The starting design is a 69-residue minibinder that lays its first helix across a lipocalin-like domain-containing protein from Chryseobacterium, with further contacts from its loops, middle and C-terminal end.

Target sequence: MKKVCLSILTILLLTSCSNGDSETTEENKNQSQQFIGKWHRYKTIILNGKTDVPLNSYNHAKCEIEAIHELTSNSKYLLTNYVLNYSTNQCQQIGGVETYPYSYSSSTNILNIDGEKYYIKHSDSNELILQDYDYYDQNGDGTKDKKLDYYKK

Starting binder sequence: MKYNLGKPSPEFQRAMPPIIFHLRRIKRKYKTPEEVKKAIEKVAEKYSEIFKKYFDSVEELLEFYERAF

Folding the sequences together gives this model.
Amino acid sequence: MKKVCLSILTILLLTSCSNGDSETTEENKNQSQQFIGKWHRYKTIILNGKTDVPLNSYNHAKCEIEAIHELTSNSKYLLTNYVLNYSTNQCQQIGGVETYPYSYSSSTNILNIDGEKYYIKHSDSNELILQDYDYYDQNGDGTKDKKLDYYKK
Amino acid sequence: MKYNLGKPSPEFQRAMPPIIFHLRRIKRKYKTPEEVKKAIEKVAEKYSEIFKKYFDSVEELLEFYERAF
Repeated sequence: MKKVCLSILTILLLTSCSNGDSETTEENKNQSQQFIGKWHRYKTIILNGKTDVPLNSYNHAKCEIEAIHELTSNSKYLLTNYVLNYSTNQCQQIGGVETYPYSYSSSTNILNIDGEKYYIKHSDSNELILQDYDYYDQNGDGTKDKKLDYYKK
Repeated sequence: MKYNLGKPSPEFQRAMPPIIFHLRRIKRKYKTPEEVKKAIEKVAEKYSEIFKKYFDSVEELLEFYERAF
């Protein structure tokens, strides 16, 4: 390296282009927010709200899997729902795309979608698992049950 | 078929998520009984196929909302 000339200024610009473009921090931030994208819920596990004992586990039907659960980079949750049309055996969209605000807290790892709080149990580029602690009292014991929702791309 | 709190059928459990999503939002957004009932009526209308299968009336859906949420 030539030590004396304006190469320091030139090297800083070239170094910034050559070395700084792949900073680990940006890649880590992208990985930490891997919940951004379009998701399809395919499995649900219901847990007793008092005991955490599994009450029920089911795979979603064709048209519920078609539903698009999108978390956008501008903090919107977009929901597109479908139902089975029994005359055609095809999924039909119900209404338009529903849009809700969401926020994410890295300190608690909670997604808040329009006031509903979900703990991110798992998140990678291919799977998202959300835990809902306060779903509804499905079994009639006076305590709202918990839910694990499994999403894939 | 009638809804049965405490012993919901697997079919009910698979069908109900769209309705439950909106009932939870109603719980957060509306405070007066009149607002809640109007919102429940809109849910029953929007998801009438599911509603008719599991509930005999809007009052029954409102009871489910009050008991389970």

Every structure and binding outcome here comes from computation, with nothing measured experimentally. Each variant is made from the current lead, the best design so far, and compared with it. All edits are to the binder.

## Variant 1: P17K

Problem: Binder P17, in helix 1, only grazes target R41 and Y135. Would P17K help or hurt the predicted interaction?

Solution: Hurt, badly. The variant has no reliable modelled pose. A long, positive side chain may fit poorly beside target R41, where proline is compact and neutral.

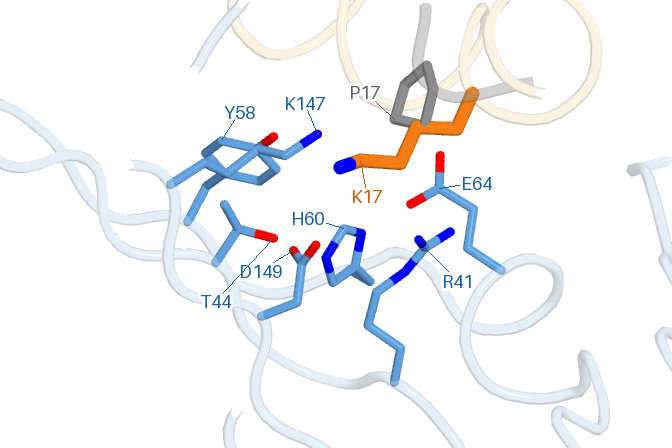
P17K near target R41, Y58, E64 and K147, with the old side chain gray, the new one orange and target residues blue. Here and below, any dashes link polar atoms that lie close in one sampled model; the discussion ignores those that don't recur across predictions.

## Variant 2: Y47L

Problem: Binder Y47, in a loop, rests against target I94. What consequence does Y47L have for predicted binding?

Solution: It becomes much weaker, and the binder cannot be placed with confidence. Leucine is hydrophobic too, so the site probably needs tyrosine's broad ring, its hydroxyl or both.

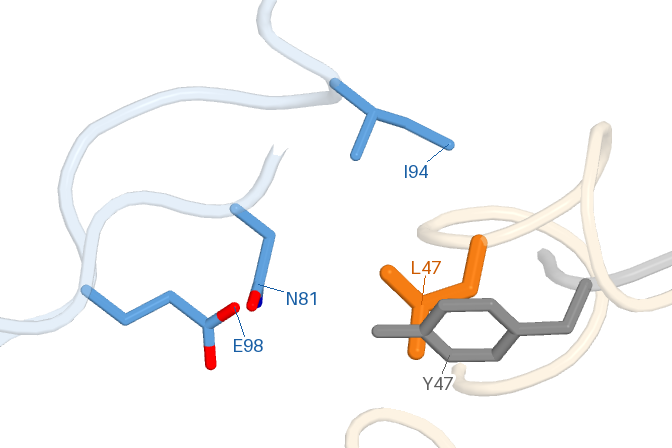
Y47L beside target N81, I94 and E98.

## Variant 3: F69H

Problem: The binder's terminal F69 lies against target Y136, and its backbone hydrogen-bonds to target K144. Is F69H a predicted gain, loss or wash?

Solution: A wash, so the current lead stays. Histidine touches target Y135, Y136 and K144 and hydrogen-bonds to the D134 backbone, while binder A68 loses its backbone bond to target D137. The changes may roughly cancel.

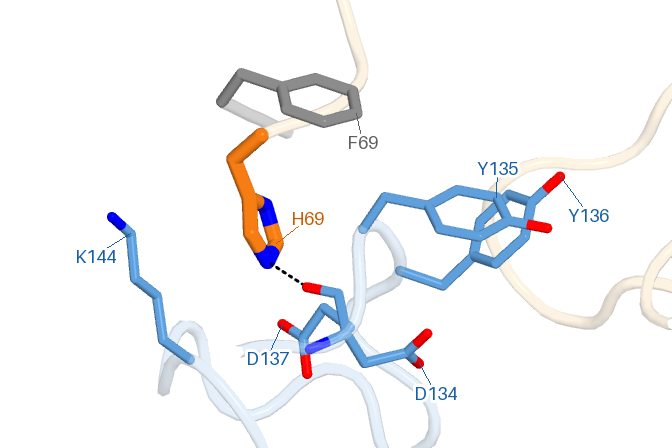
F69H among target D134, Y135, Y136, D137 and K144.

## Variant 4: F64Y

Problem: Binder F64, in helix 4, packs against target Y136. Does F64Y give the target a stronger predicted partner than the current lead?

Solution: No, a weaker one, with an uncertain pose. The edit adds only a hydroxyl, which may be hard to accommodate in a nonpolar contact.

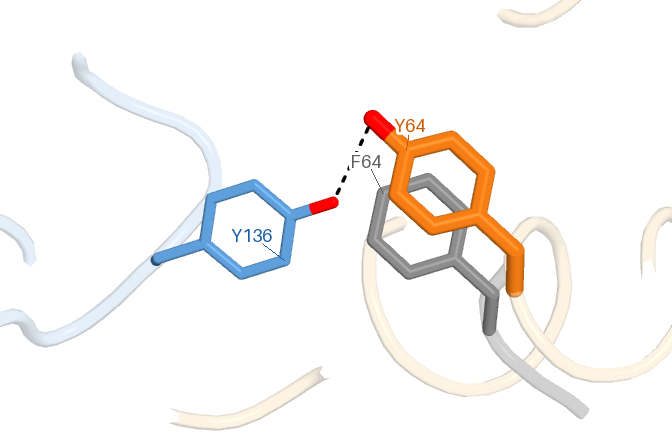
F64Y next to target Y136.

## Variant 5: R24N

Problem: Binder R24, in helix 1, forms salt bridges with target E116 and D132, hydrogen-bonds to the D134 backbone and leans on E116 and Y135. Is R24N expected to help or hurt?

Solution: Hurt, severely, and no dependable pose emerges. Short, neutral asparagine probably cannot reach this acidic cluster or balance its charge.

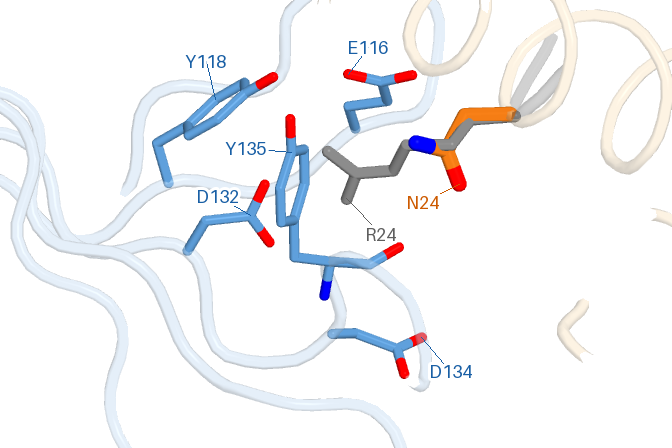
R24N overlaid on the current lead's pose, near target E116, D132, D134 and Y135.

## Variant 6: R24H

Problem: R24H puts an imidazole ring in place of the arginine bridging target E116 and D132. What happens to predicted binding?

Solution: It becomes far weaker, again without a trustworthy pose. Histidine is shorter and mostly uncharged at neutral pH, so it likely cannot replace the salt bridges.

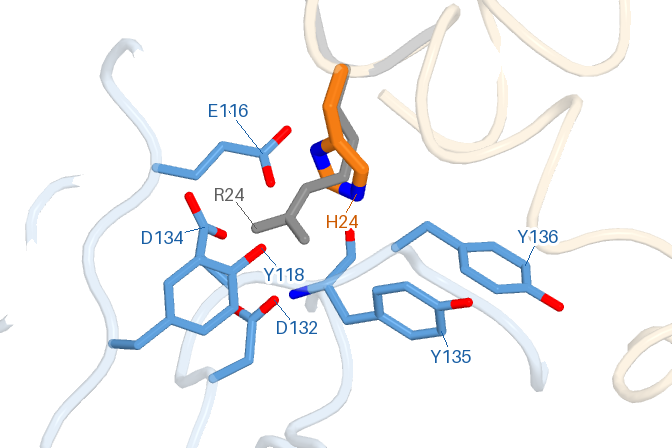
R24H overlaid on the current lead's pose, near target E116, D132, Y135 and Y136.

## Variant 7: R24K

Problem: R24K replaces the guanidinium group facing target E116 and D132 with an amine. Gain, loss or wash in the prediction?

Solution: Gain, and this variant becomes the current lead. Lysine keeps both salt bridges, the bond to the target's D134 backbone and the packing on E116 and Y135. Its reach and charge plausibly preserve the site, but these unchanged contacts do not explain its advantage.

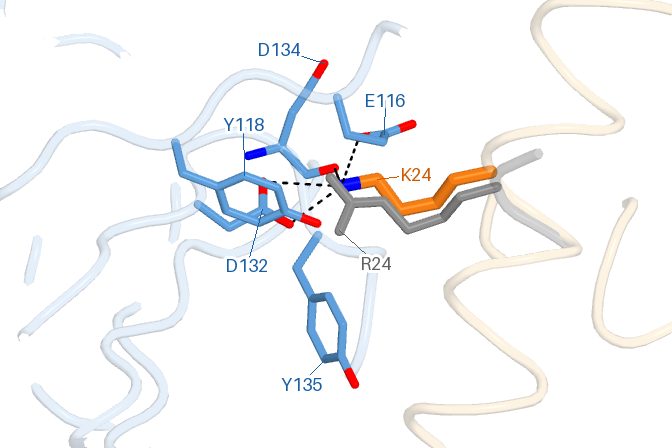
R24K beside target E116, D132, D134 and Y135.

## Variant 8: R28L

Problem: Binder R28, in helix 1, salt-bridges to target E116, hydrogen-bonds to the D114 backbone and lies over G115 and E116. Does R28L make a stronger predicted partner?

Solution: No, a much weaker one, whose placement is unresolved. Leucine offers neither charge nor a side-chain hydrogen bond, both of which this acidic patch appears to favor.

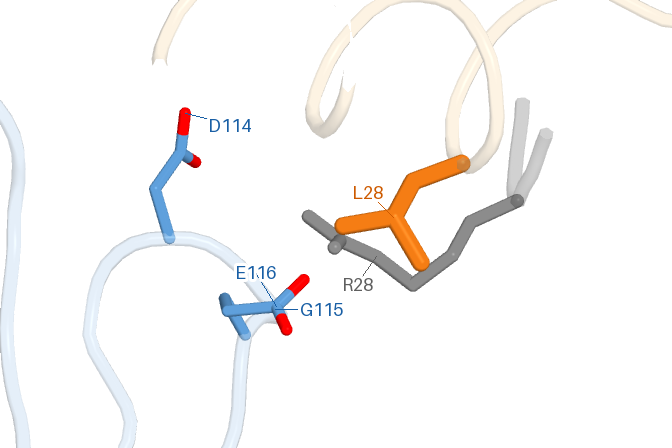
R28L facing target D114, G115 and E116.

## Variant 9: Q13L

Problem: Binder Q13, in helix 1, touches target N56 and Y58, hydrogen-bonding to N56 and, through the backbone, to Y58. Would Q13L help or hurt modelled binding?

Solution: Hurt. Leucine keeps only the Y58 packing, and binder R14 loses its salt bridge to target E64. New packing elsewhere, including binder F21 on target Y77, apparently cannot replace the polar contacts.

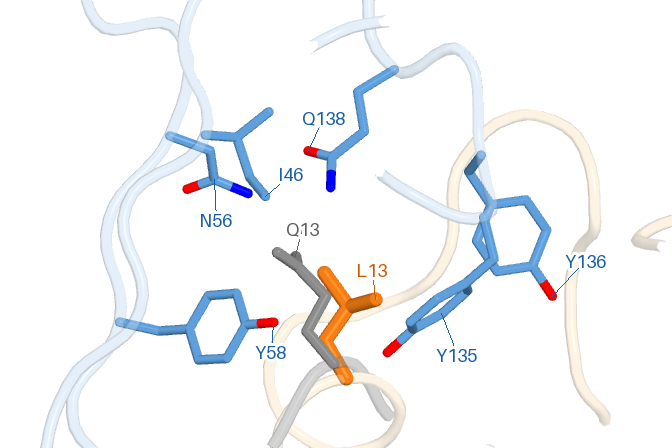
Q13L near target N56, Y58 and Q138.

## Variant 10: A68K

Problem: Binder A68, in helix 4, touches target Y136 and shares a backbone hydrogen bond with target D137. How does A68K affect predicted binding?

Solution: It becomes stronger, and A68K joins R24K in the current lead. Lysine retains those contacts and adds hydrogen bonds to the backbone of target D137 and Q138, though binder L5 leaves target G140. Its long side chain probably reaches carbonyls that alanine cannot.

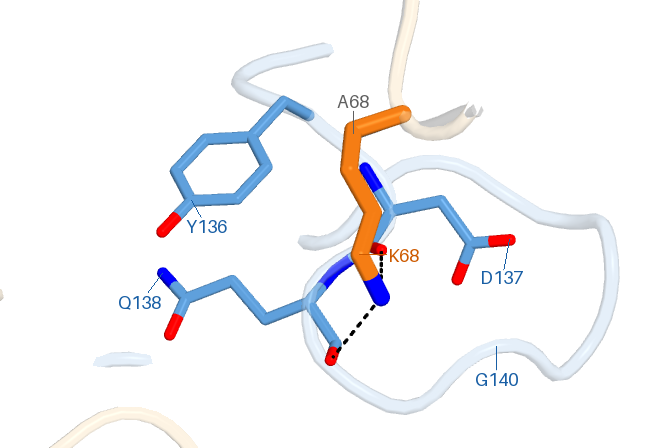
A68K beside target Y136, D137, Q138 and G140.

## Variant 11: K24A

Problem: In the current lead, binder K24 salt-bridges to target E116, D132 and D134 and rests on Y135. Is K24A a computed gain, loss or wash?

Solution: A large loss, with no credible pose. A methyl group presumably leaves the acidic cluster without a partner.

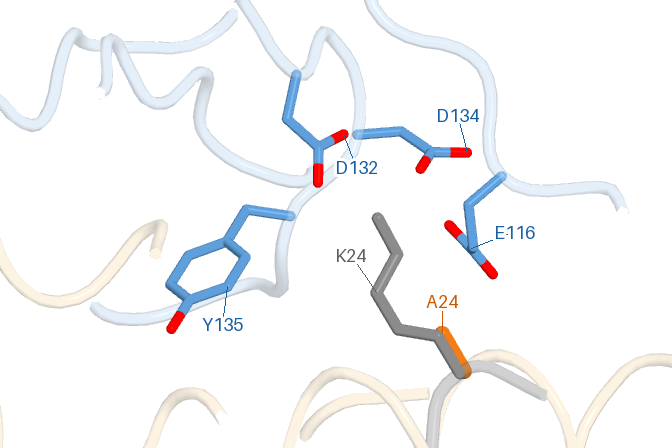
K24A overlaid on the current lead's pose, near target E116, D132, D134 and Y135.

## Variant 12: Q13L

Problem: With A68K present, binder Q13 touches target N56 and Y58 and keeps its backbone bond to Y58. Does Q13L give a stronger predicted partner in this background?

Solution: No, a far weaker one. Leucine again retains just the Y58 packing. The binder shifts, and its R14, P17 and I20 lose contact with target E64, R41 and Y136, respectively. Glutamine may help hold the helix in position.

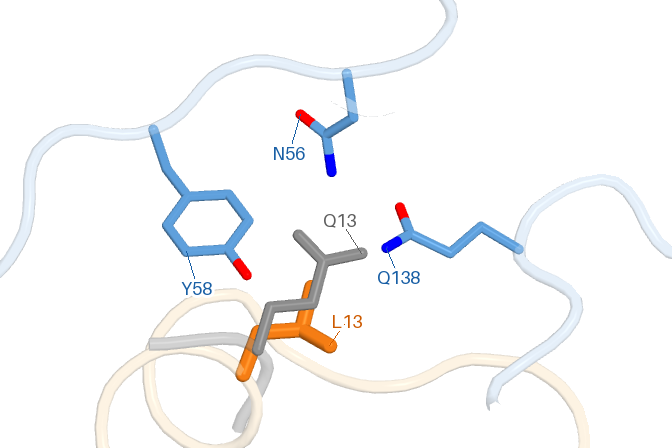
Q13L beside target N56, Y58 and Q138.

## Variant 13: P17D

Problem: Binder P17 now packs against target R41. Would P17D help or hurt the predicted interaction?

Solution: Hurt, greatly, even though aspartate forms salt bridges with target R41 and K147 and hydrogen-bonds to Y135. Binder Q13 loses its backbone bond to target Y58, and binder P18 leaves target N81. Since both charges fare poorly here, proline's shape or backbone constraint may matter more than charge pairing.

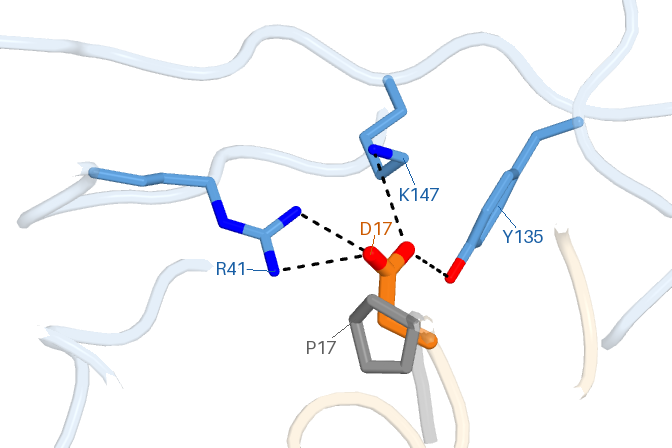
P17D among target R41, Y135 and K147.

## Variant 14: F64L

Problem: F64L makes the binder side chain resting on target Y136 aliphatic. What is the expected consequence for binding?

Solution: It becomes weaker. Leucine still touches Y136, while binder Y47 loses contact with target G95. Together with F64Y, this suggests a preference for a wholly nonpolar aromatic ring.

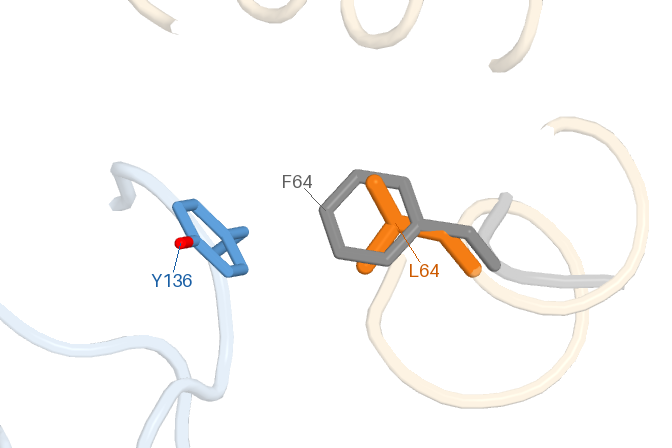
F64L next to target Y136.

## Variant 15: K24H

Problem: K24H replaces the binder lysine paired with target E116, D132 and D134. Predicted gain, loss or wash?

Solution: A heavy loss, and the pose is in doubt. As with R24H, histidine probably lacks the reach and steady positive charge that arginine and lysine share.

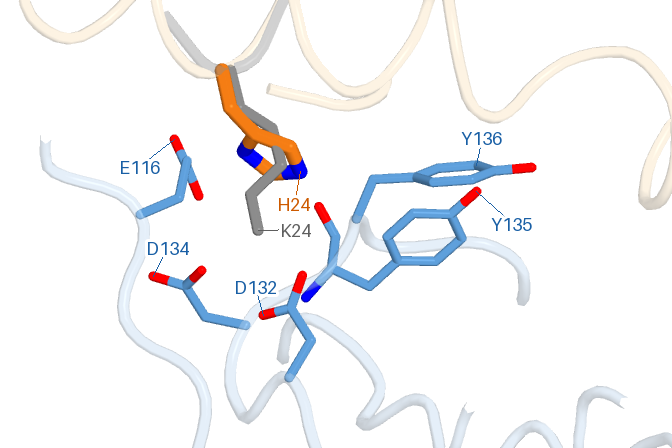
K24H overlaid on the current lead's pose, near target E116, D132, D134 and Y135.

## Variant 16: F69Q

Problem: Binder F69 still lies against target Y136. Is the F69Q variant predicted to be a stronger partner?

Solution: No, a much weaker one, with no convincing pose. Histidine was tolerated in an earlier background, so the missing ring is a likelier cause than polarity alone.

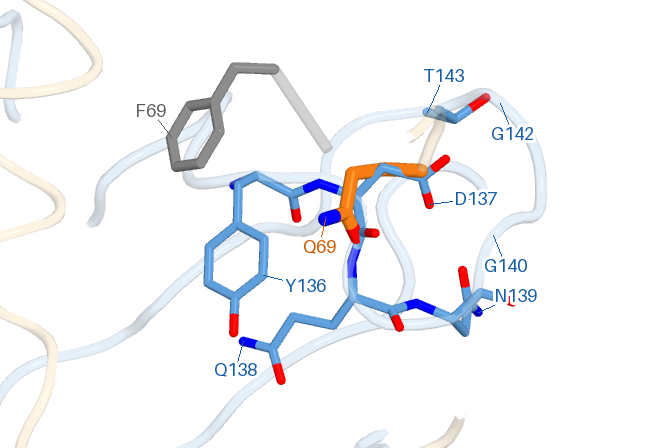
F69Q overlaid on the current lead's pose, near target Y136, D137 and Q138.

## Variant 17: P10T

Problem: Binder P10, in helix 1, makes no consistent contact with the target. Would P10T help or hurt predicted binding?

Solution: Help, and it is carried forward. Threonine hydrogen-bonds to target N56 and packs against Y58. With both a hydroxyl and a methyl group, it seems well suited to neighboring amide and aromatic side chains.

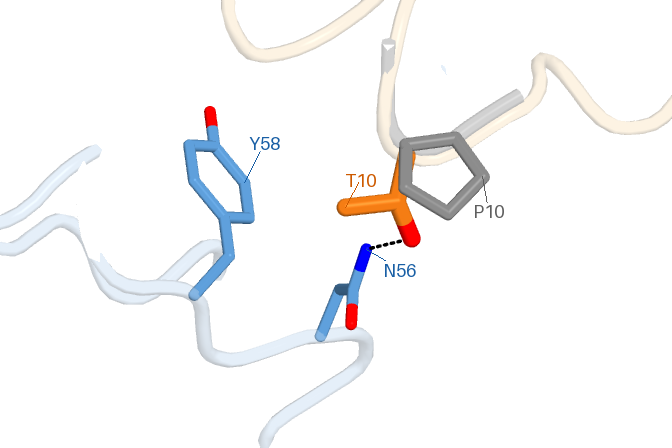
P10T beside target N56 and Y58.

## The resulting design

The best design overall combines R24K, A68K and P10T. It is predicted to bind far better than the starting design, with a confidently modelled interface.

Final binder sequence: MKYNLGKPSTEFQRAMPPIIFHLKRIKRKYKTPEEVKKAIEKVAEKYSEIFKKYFDSVEELLEFYERKF

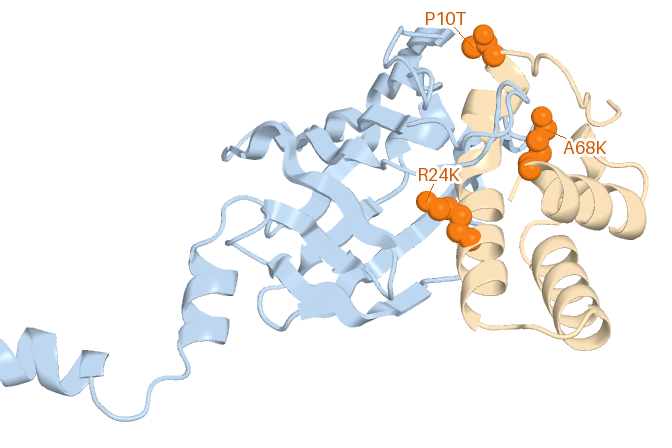
The whole final complex, with the target pale blue, the binder pale orange and side chains that differ from the start as orange spheres.

## What this target wants

The predictions favor long, positive side chains against the target's acidic patch: lysine ahead of arginine at binder position 24, facing E116, D132 and D134, and arginine at 28, facing D114 and E116. Near target N56 and Y58, they favor hydrogen-bonding residues, threonine at binder 10 and glutamine at 13.

Around target Y136, they favor phenylalanine at binder 64, a ring at 69 and lysine at 68 to reach the neighboring backbone. Binder P17 against target R41 and binder Y47 against target I94 are best retained.

In the binder, they argue against short or neutral residues at 24, leucine at 13, 28, 47 or 64, tyrosine at 64, glutamine at 69 and either charge at 17, even one that forms new salt bridges.